Substitutions in a minibinder against a bacterial CheW-like domain

The target is a bacterial CheW-like domain-containing protein.

Target sequence: MAVHEPEARQSYLVFACGSSWYAVPADSAAEVVTFPELTRVPGAPAHLLGVFAHRGEVIPVVDMGLLVGGASQSSRRAVLVRLPRGTLALTATTVAGVSPVTGALEPLGSAGVQVHLRGPAKSGPRDVAVIDPEGLFDHLSQGA

Starting binder sequence: SSSAERLRRMFPGPDDVPDEEVDAFFDRLVDLADEDPEILRRMAAALYPEFAAELAEELRGARDEEEAKEAVKRVLKSARRRLKARQAQ

The two are predicted to dock like this:
């Protein structure tokens, strides 16, 4: 019995930041934007690059490279992830599109942001970390 | 719960922040005010609610766009000064 498409909410938008690939649930991925000049907020952690206004909403931009303890990747593109609690912009150097993701959805680590990244998982030939958007939002809201 | 409230939790406030970062932030807000004072109001509400309340009050009193821009700049100048005075402690 093959996995069937009544699980469309299990489809993912797949994107990269640098050499790392991520997936967010497609029903949470509102759009891909090129963000304008950001307003840097004083005292923000390094991975929160700033905010911008979009369609009447103030949206924080999260540098995915810095968030996971890597290097910042210069990019003006982001995947907008819309949640009931608000919208996040996650930086993307490449957007591959919407596809199924297979594999385990277990936390990739026991602490910090890694608790909210799931795997091991694949989108086609790519290893991806599946983002738990609600958990990521919680992590960011705790000042980490 | 509103997105503004949750955004505020991501940015816990400008304690022990260099004056230059505060100045750059307020300079950016002034630039945004020249384009659309309502976007500025939303950012203030999201990030600094006491300044947002003052800004909303001044904007309600403005009769046209020119008065609104003047009111915004006056509030921002006062807010910048008050915030820097707080951080000096």
């Amino acid at each position: 019995m093959a996995v069937h498409e009544p699980e469309a909410r299990q489809s993912y938008l797949v994107f990269a930041c640098g050499s790392s690939w991520y997936a967010v649930p497609a029903d949470s991925a509102a759009e891909v934007v090129t963000f304008p000049e950001l307003t840097r907020v004083p005292g923000a952690p390094a991975h929160l690059l700033g905010v911008f206004a979009h369609r009447g909403e103030v949206i924080p931009v999260v540098d995915m490279g810095l968030l996971v303890g890597g290097a910042s990747q210069s990019s003006r593109r982001a995947v907008l992830v819309r949640l009931p609690r608000g919208t996040l912009a996650l930086t993307a150097t490449t957007v591959a599109g919407v596809s199924p993701v297979t594999g385990a959805l277990e936390p990739l680590g026991s602490a910090g942001v890694q608790v909210h990244l799931r795997g091991p998982a694949k989108s086609g030939p790519r290893d991806v970390a599946v983002i738990d958007p609600e958990g990521l939002f919680d992590h960011l809201s705790q000042g980490a | 719960s509103s997105s503004a409230e949750r955004l505020r939790r991501m940015f816990p406030g400008p304690d022990d922040v260099p004056d230059e970062e505060v100045d750059a932030f307020f300079d950016r807000l002034v630039d945004l005010a020249d384009e659309d004072p309502e976007i500025l109001r939303r950012m203030a509400a999201a990030l600094y609610p006491e300044f947002a309340a003052e800004l909303a009050e001044e904007l309600r009193g403005a009769r046209d766009e020119e008065e609104a821009k003047e009111a915004v700049k006056r509030v921002l100048k006062s807010a910048r000064r008050r915030l820097k005075a707080r951080q000096a402690q």

All structures and binding outcomes here are computational predictions, and none has been measured.

Step 1. Three binder residues change: Met10 to Arg, Glu21 to Ala and Leu47 to Tyr. Met10, in helix 1, lies against target Pro60, Leu88, Phe137 and Leu140. Glu21, in helix 2, hydrogen-bonds to the backbone of target Gly43, and Leu47, in helix 3, touches target Val41. The variant scores below the starting design, which is kept. No reliable pose emerges. A charge in a hydrophobic patch, a lost hydrogen bond and a bulkier ring could each contribute.

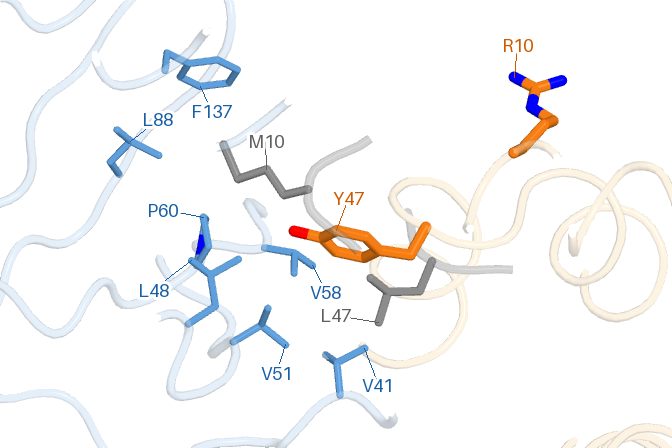
Met10 to Arg and Leu47 to Tyr, overlaid on the earlier pose near target Val41, Pro60, Leu88 and Phe137, with old side chains gray, new ones orange and target residues blue. In every panel, a dashed line is a polar contact in that particular model; the description keeps to bonds found in a majority of the models.

Step 2. Binder Arg6 to Tyr replaces a helix 1 residue that rests on target Arg85 and Phe137, bringing two positive charges close together. Predicted binding is improved, and this becomes the best design so far. Tyr6 keeps both neighbors, reaches target Pro60 and Gly86, and hydrogen-bonds to the backbone of target Thr87, although binder Leu47 loses its contact with target Val41. The neutral ring probably helps by removing repulsion and covering more surface.

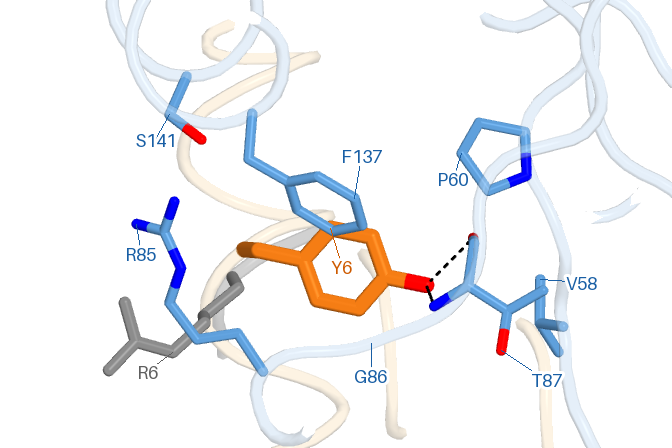
Arg6 to Tyr beside target Pro60, Arg85, Gly86, Thr87 and Phe137.

Step 3. Binder Arg9, which leans from helix 1 onto target Ser141, changes to Ser. The substitution is predicted to impair binding and is dropped. Ser9 still touches target Ser141 and adds a hydrogen bond to it, while binder Leu47 regains target Val41. These contacts do not explain the decline, though serine's lower helix propensity might.

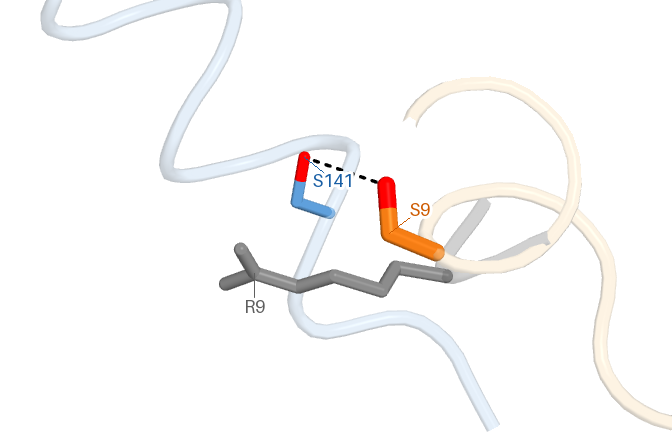
Arg9 to Ser beside target Ser141.

Step 4. The binder loop after helix 1 takes Phe11 to Asp and Val17 to Ile. Phe11 sits among target Val41, Ala44, Leu48, Val51 and Pro60, and Val17 touches target Pro42. Predicted binding is much weaker, so neither is kept. The complex cannot be modelled with confidence. Placing a carboxylate in a nonpolar pocket is the likelier cause, but the two substitutions are not separated.

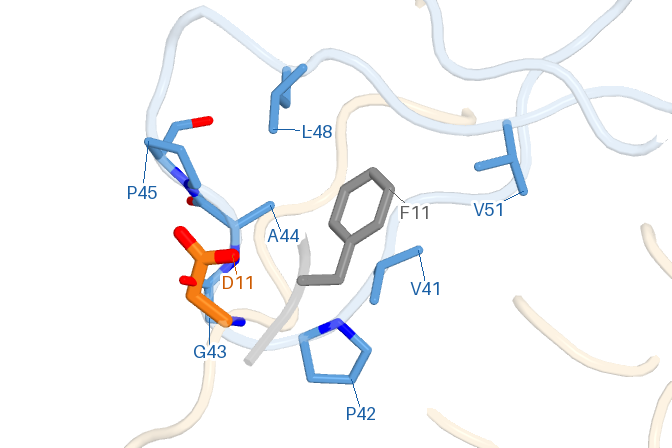
Phe11 to Asp, overlaid on the earlier pose among target Val41, Ala44, Leu48 and Val51.

Step 5. Binder Phe11 to Val, in the same pocket, is paired with Met43 to Phe. Met43 extends from helix 3 to target Thr39, Val51 and Val58. This variant scores far below the best design so far and is discarded. Its pose is uncertain. Both new residues are hydrophobic, which suggests that shape also matters: valine may underfill the pocket, and a rigid ring may not fit where flexible methionine does.

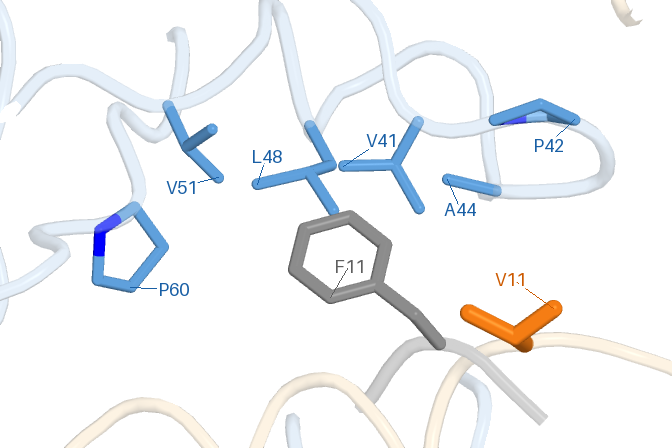
Phe11 to Val among target Val41, Ala44, Leu48, Val51 and Pro60.

Step 6. The binder substitutions are Tyr6 to Arg, Asp34 to Glu and Gln87 to Glu. Tyr6 covers the target patch around Arg85 and Phe137, while Asp34 in helix 2 and Gln87 in helix 5 have no steady target contact. Predicted binding is sharply reduced, and all three are rejected. No dependable pose is found. Arg6 presumably restores the repulsion with target Arg85, but the starting design docks with that arginine, so the other substitutions may share responsibility.

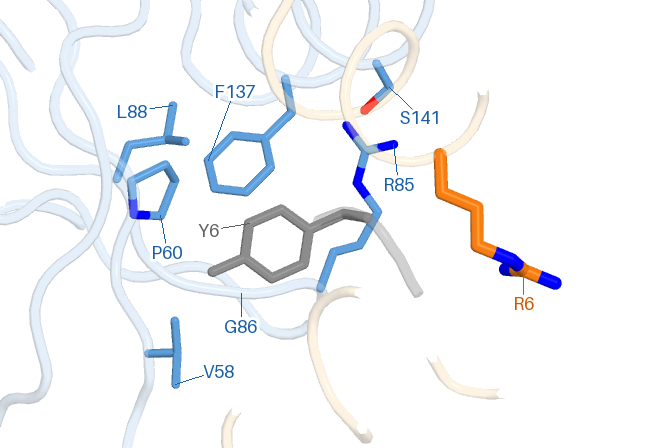
Tyr6 to Arg, overlaid on the earlier pose near target Pro60, Arg85 and Phe137.

Step 7. Binder Arg9 to Gln and Met10 to Glu accompany Phe25 to Trp. Arg9 touches target Ser141, Met10 occupies the patch by target Leu88 and Phe137, and Phe25 in helix 2 lies over target Thr39, Val41 and Pro42. The combination is predicted to impair binding severely and is not retained. Docking is unresolved. As in step 1, a charge at position 10 plausibly conflicts with its nonpolar surroundings, though neither step isolates that effect.

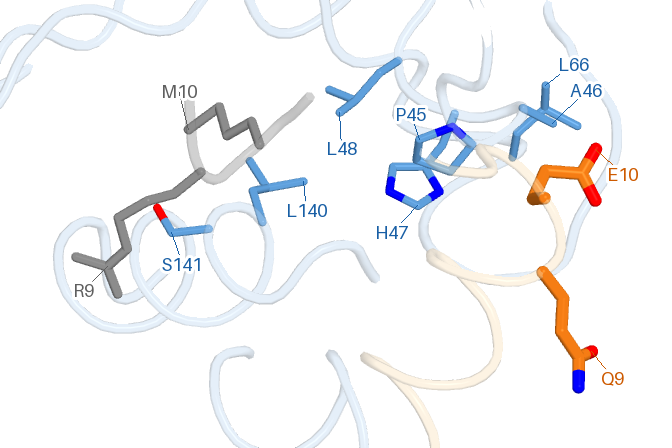
Arg9 to Gln and Met10 to Glu, overlaid on the earlier pose near target Leu48, Leu66, Leu140 and Ser141.

Step 8. Binder Ser2 to Lys alters a residue near the N-terminus that only grazes target Arg85. Predicted binding is essentially unchanged, and Ser2 stays. Lys2 makes no lasting target contact, so its charge probably remains in solvent, where it matters little.

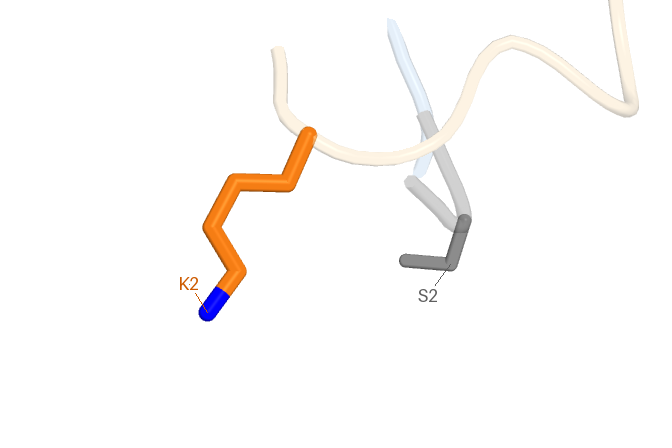
Ser2 to Lys, with the old binder overlaid on the new pose and no target residue close enough to draw.

Step 9. Binder helix 3 receives Ile39 to Val and Leu47 to Met. Ile39 rests against target Ala53, and Leu47 brushes target Val41. The pair scores below the best design so far and is set aside. The model gives no trustworthy placement. Although both changes are conservative, valine may fall short of target Ala53, and methionine may fit less snugly than leucine.

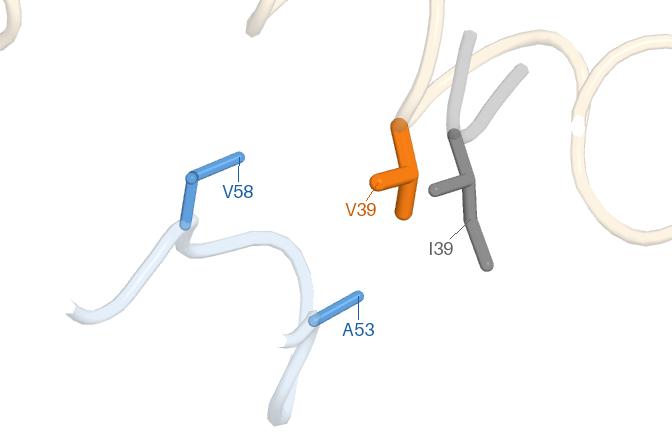
Ile39 to Val near target Ala53 and Val58.

Step 10. Binder Arg42 to Tyr is combined with Tyr48 to Asp. Arg42, in helix 3, lies against target Gly56 and hydrogen-bonds to its backbone. Tyr48, in the following loop, lightly touches target Val41 and Pro42. Predicted binding is far weaker, and both are dropped. With no convincing pose to inspect, possible causes include the loss of that hydrogen bond and the new charge beside nonpolar target residues.

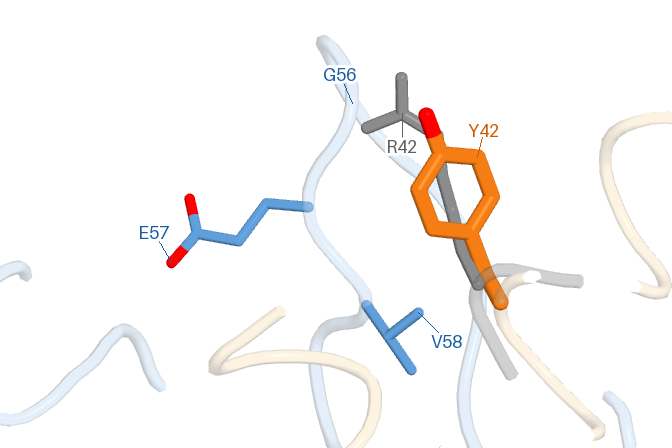
Arg42 to Tyr, overlaid on the earlier pose near target Gly56, Glu57 and Val58.

Step 11. The binder takes Val22 to Ile, Arg60 to Ala and Glu65 to Asp. Val22, in helix 2, just reaches target Pro42, while Arg60 in helix 4 and Glu65 in helix 5 make no consistent target contact. Together they are predicted to improve binding, and all three carry forward. Ile22 still only skims target Pro42, and the other two remain off the interface, but binder Ala46 now meets target Val58. A small shift in the binder's helices could be responsible, and no single substitution can be credited.

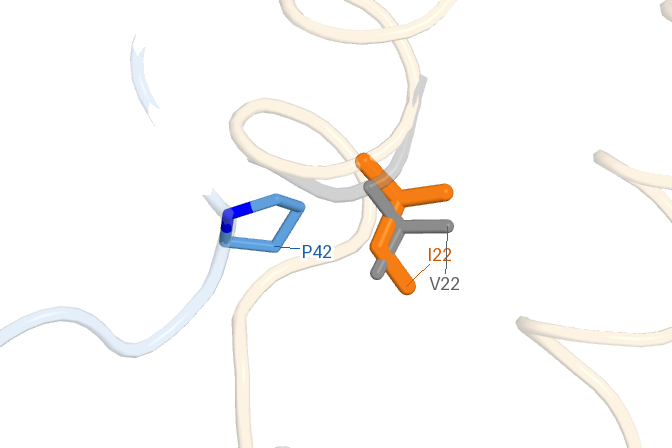
Val22 to Ile beside target Pro42.

Step 12. Binder Phe25 to Tyr is tried with Arg42 to Tyr. In the best design so far, Phe25 covers target Thr39 and Pro42, and Arg42 touches target Gly56. Predicted binding is reduced, so neither is adopted. Tyr25 keeps its neighbors and adds target Val41, while Tyr42 contacts target Val58 instead of Gly56. Both variants carrying Tyr42 fare poorly, hinting that a ring is ill suited there, but each has a second substitution.

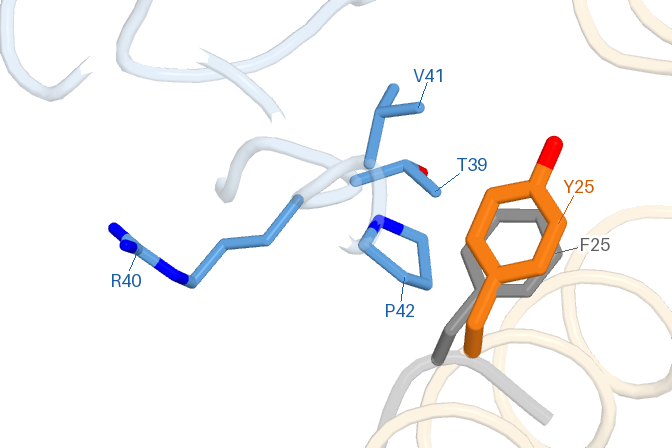
Phe25 to Tyr beside target Thr39, Arg40, Val41 and Pro42.

Step 13. Binder Tyr6 to Trp comes with Leu29 to Gln and Arg42 to Thr. Tyr6 now rests on target Arg85 and Phe137, Leu29 in helix 2 grazes target Thr39, and Arg42 meets target Gly56. The variant scores about level with the best design so far, which stays in place. Trp6 spreads over target Pro60, Arg85 through Leu88, and Phe137, hydrogen-bonding to the backbone of the last. Gln29 and Thr42 keep their predecessors' contacts, while binder Met43 loses target Thr39. Position 6 appears to accept either ring, although gains and losses may cancel here.

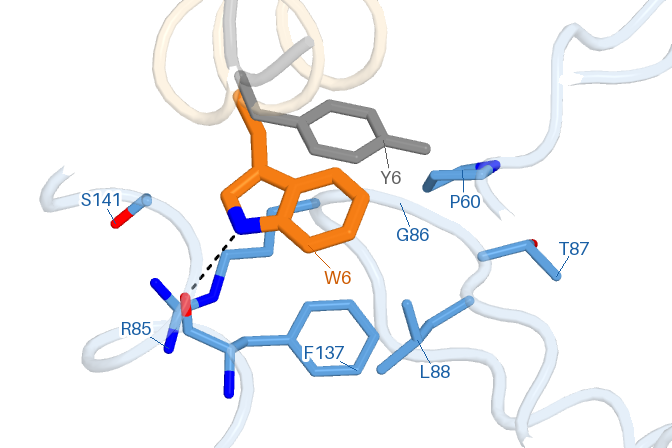
Tyr6 to Trp against target Pro60, Arg85, Thr87, Leu88 and Phe137.

Step 14. The binder changes are Leu7 to Val, Phe11 to Tyr and Arg42 to Met. Leu7, in helix 1, sits on target Val58 and Pro60, Phe11 fills the neighboring pocket, and Arg42 touches target Gly56. Predicted binding is greatly reduced, and the set is discarded. No well-defined complex results. The pocket may not accommodate a hydroxyl, and valine may leave a gap at position 7, but these remain guesses.

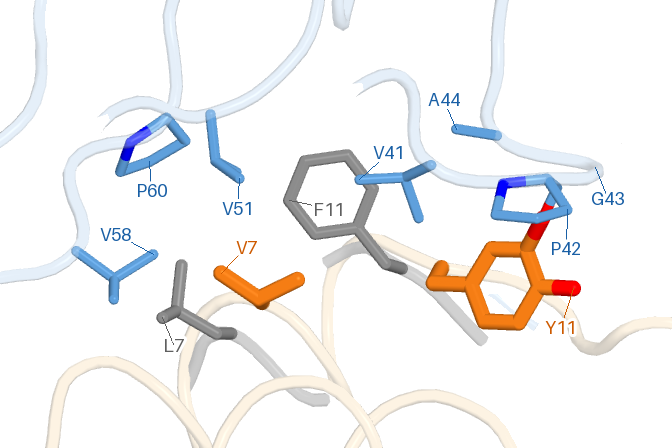
Leu7 to Val and Phe11 to Tyr near target Val41, Ala44, Val51, Val58 and Pro60.

Step 15. Binder Arg28 to Asn replaces a helix 2 residue that forms a salt bridge with target Glu37, hydrogen-bonds to its backbone and touches target Thr39. Predicted binding is weaker, so Arg28 stays. Asn28 lies against target Thr39 and hydrogen-bonds to it but no longer engages Glu37, and binder Ala46 loses target Val58. The short, neutral amide probably cannot replace arginine's reach and charge.

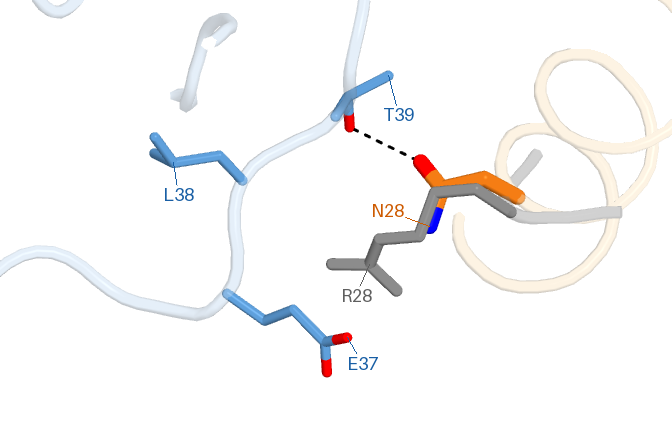
Arg28 to Asn beside target Glu37, Leu38 and Thr39.

Step 16. Binder Leu7, resting on target Val58 and Pro60, changes to Phe. The result scores below the best design so far and is not kept. Phe7 adds target Val51, and binder Phe25 gains target Val41. However, binder Arg28 loses its hydrogen bond to the backbone of target Glu37, and binder Met43 and Ala46 lose target Phe52 and Val58, respectively. The larger ring seems to nudge the binder away from contacts elsewhere.

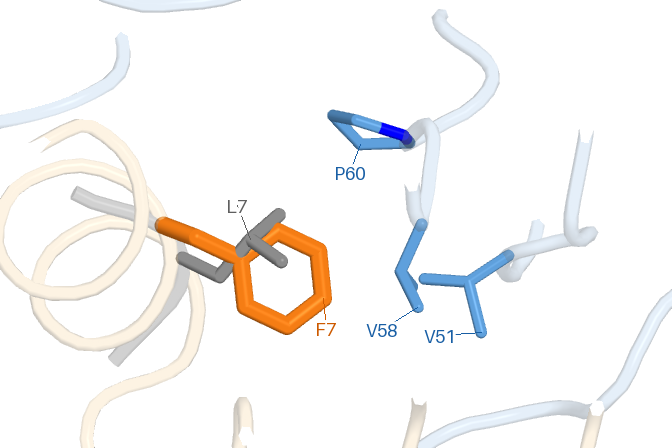
Leu7 to Phe against target Val51, Val58 and Pro60.

Step 17. Binder Ala44 to Leu in helix 3 is paired with Ala52 to Gly in helix 4. Neither alanine steadily contacts the target. Predicted binding is much stronger, and both substitutions are kept. The new residues also stay off the interface, and binder Met43 loses target Thr39, so the contacts do not account for the gain. Better packing within the binder is one possibility.

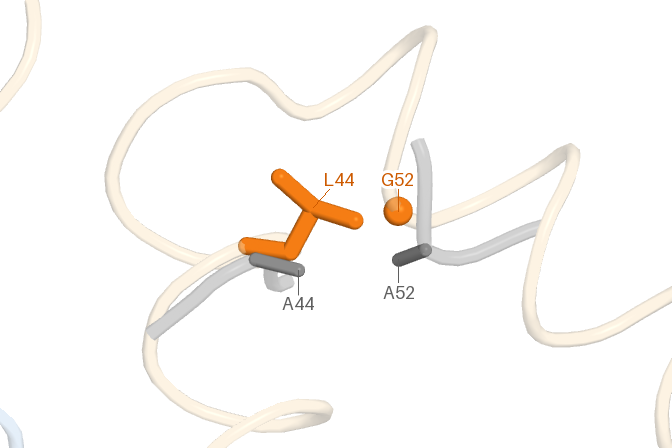
Ala44 to Leu and Ala52 to Gly, with no target residue close enough to draw.

The best design overall is that of step 17, which has a confidently modelled interface and scores far above the start. It carries Arg6 to Tyr, Val22 to Ile, Ala44 to Leu, Ala52 to Gly, Arg60 to Ala and Glu65 to Asp.

Final binder sequence: SSSAEYLRRMFPGPDDVPDEEIDAFFDRLVDLADEDPEILRRMLAALYPEFGAELAEELAGARDDEEAKEAVKRVLKSARRRLKARQAQ

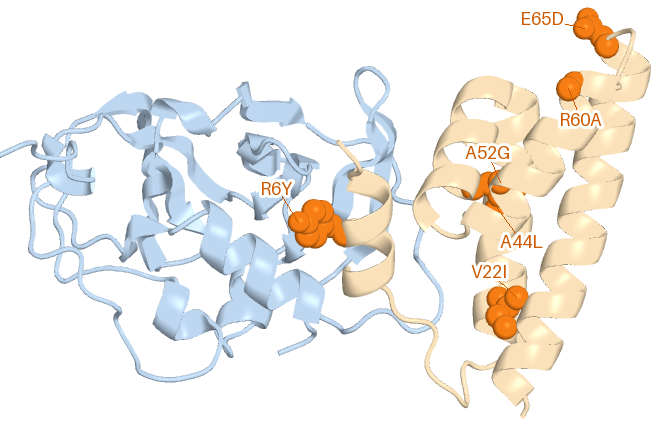
The final complex, with the target pale blue, the binder pale orange and side chains that differ from the start as orange spheres.

Against this target, the predictions favor a closely fitted hydrophobic center. Binder Phe11 fills the pocket of target Val41, Ala44, Leu48, Val51 and Pro60, and binder Met10 covers target Leu88, Phe137 and Leu140. Binder Leu7, Ile39, Met43, Ala46 and Leu47 supply aliphatic surface across target Val41, Val51 through Ala53, Val58 and Pro60, while binder Val17 and Phe25 meet target Pro42.

At the rim, the predictions favor a neutral aromatic at binder position 6 beside target Arg85, and a long, positive side chain at position 28 for target Glu37. Binder Arg9 is preferred to serine beside target Ser141, and binder Glu21 and Arg42 hydrogen-bond to the backbones of target Gly43 and Gly56, though position 42 appears to tolerate threonine. Positions off the interface are also worth varying, since the largest predicted gain arises there.

The predictions argue against a positive charge at binder position 6 and a ring at position 7. They also discourage charge at position 10 and replacing Phe11, although that evidence comes only from combined substitutions.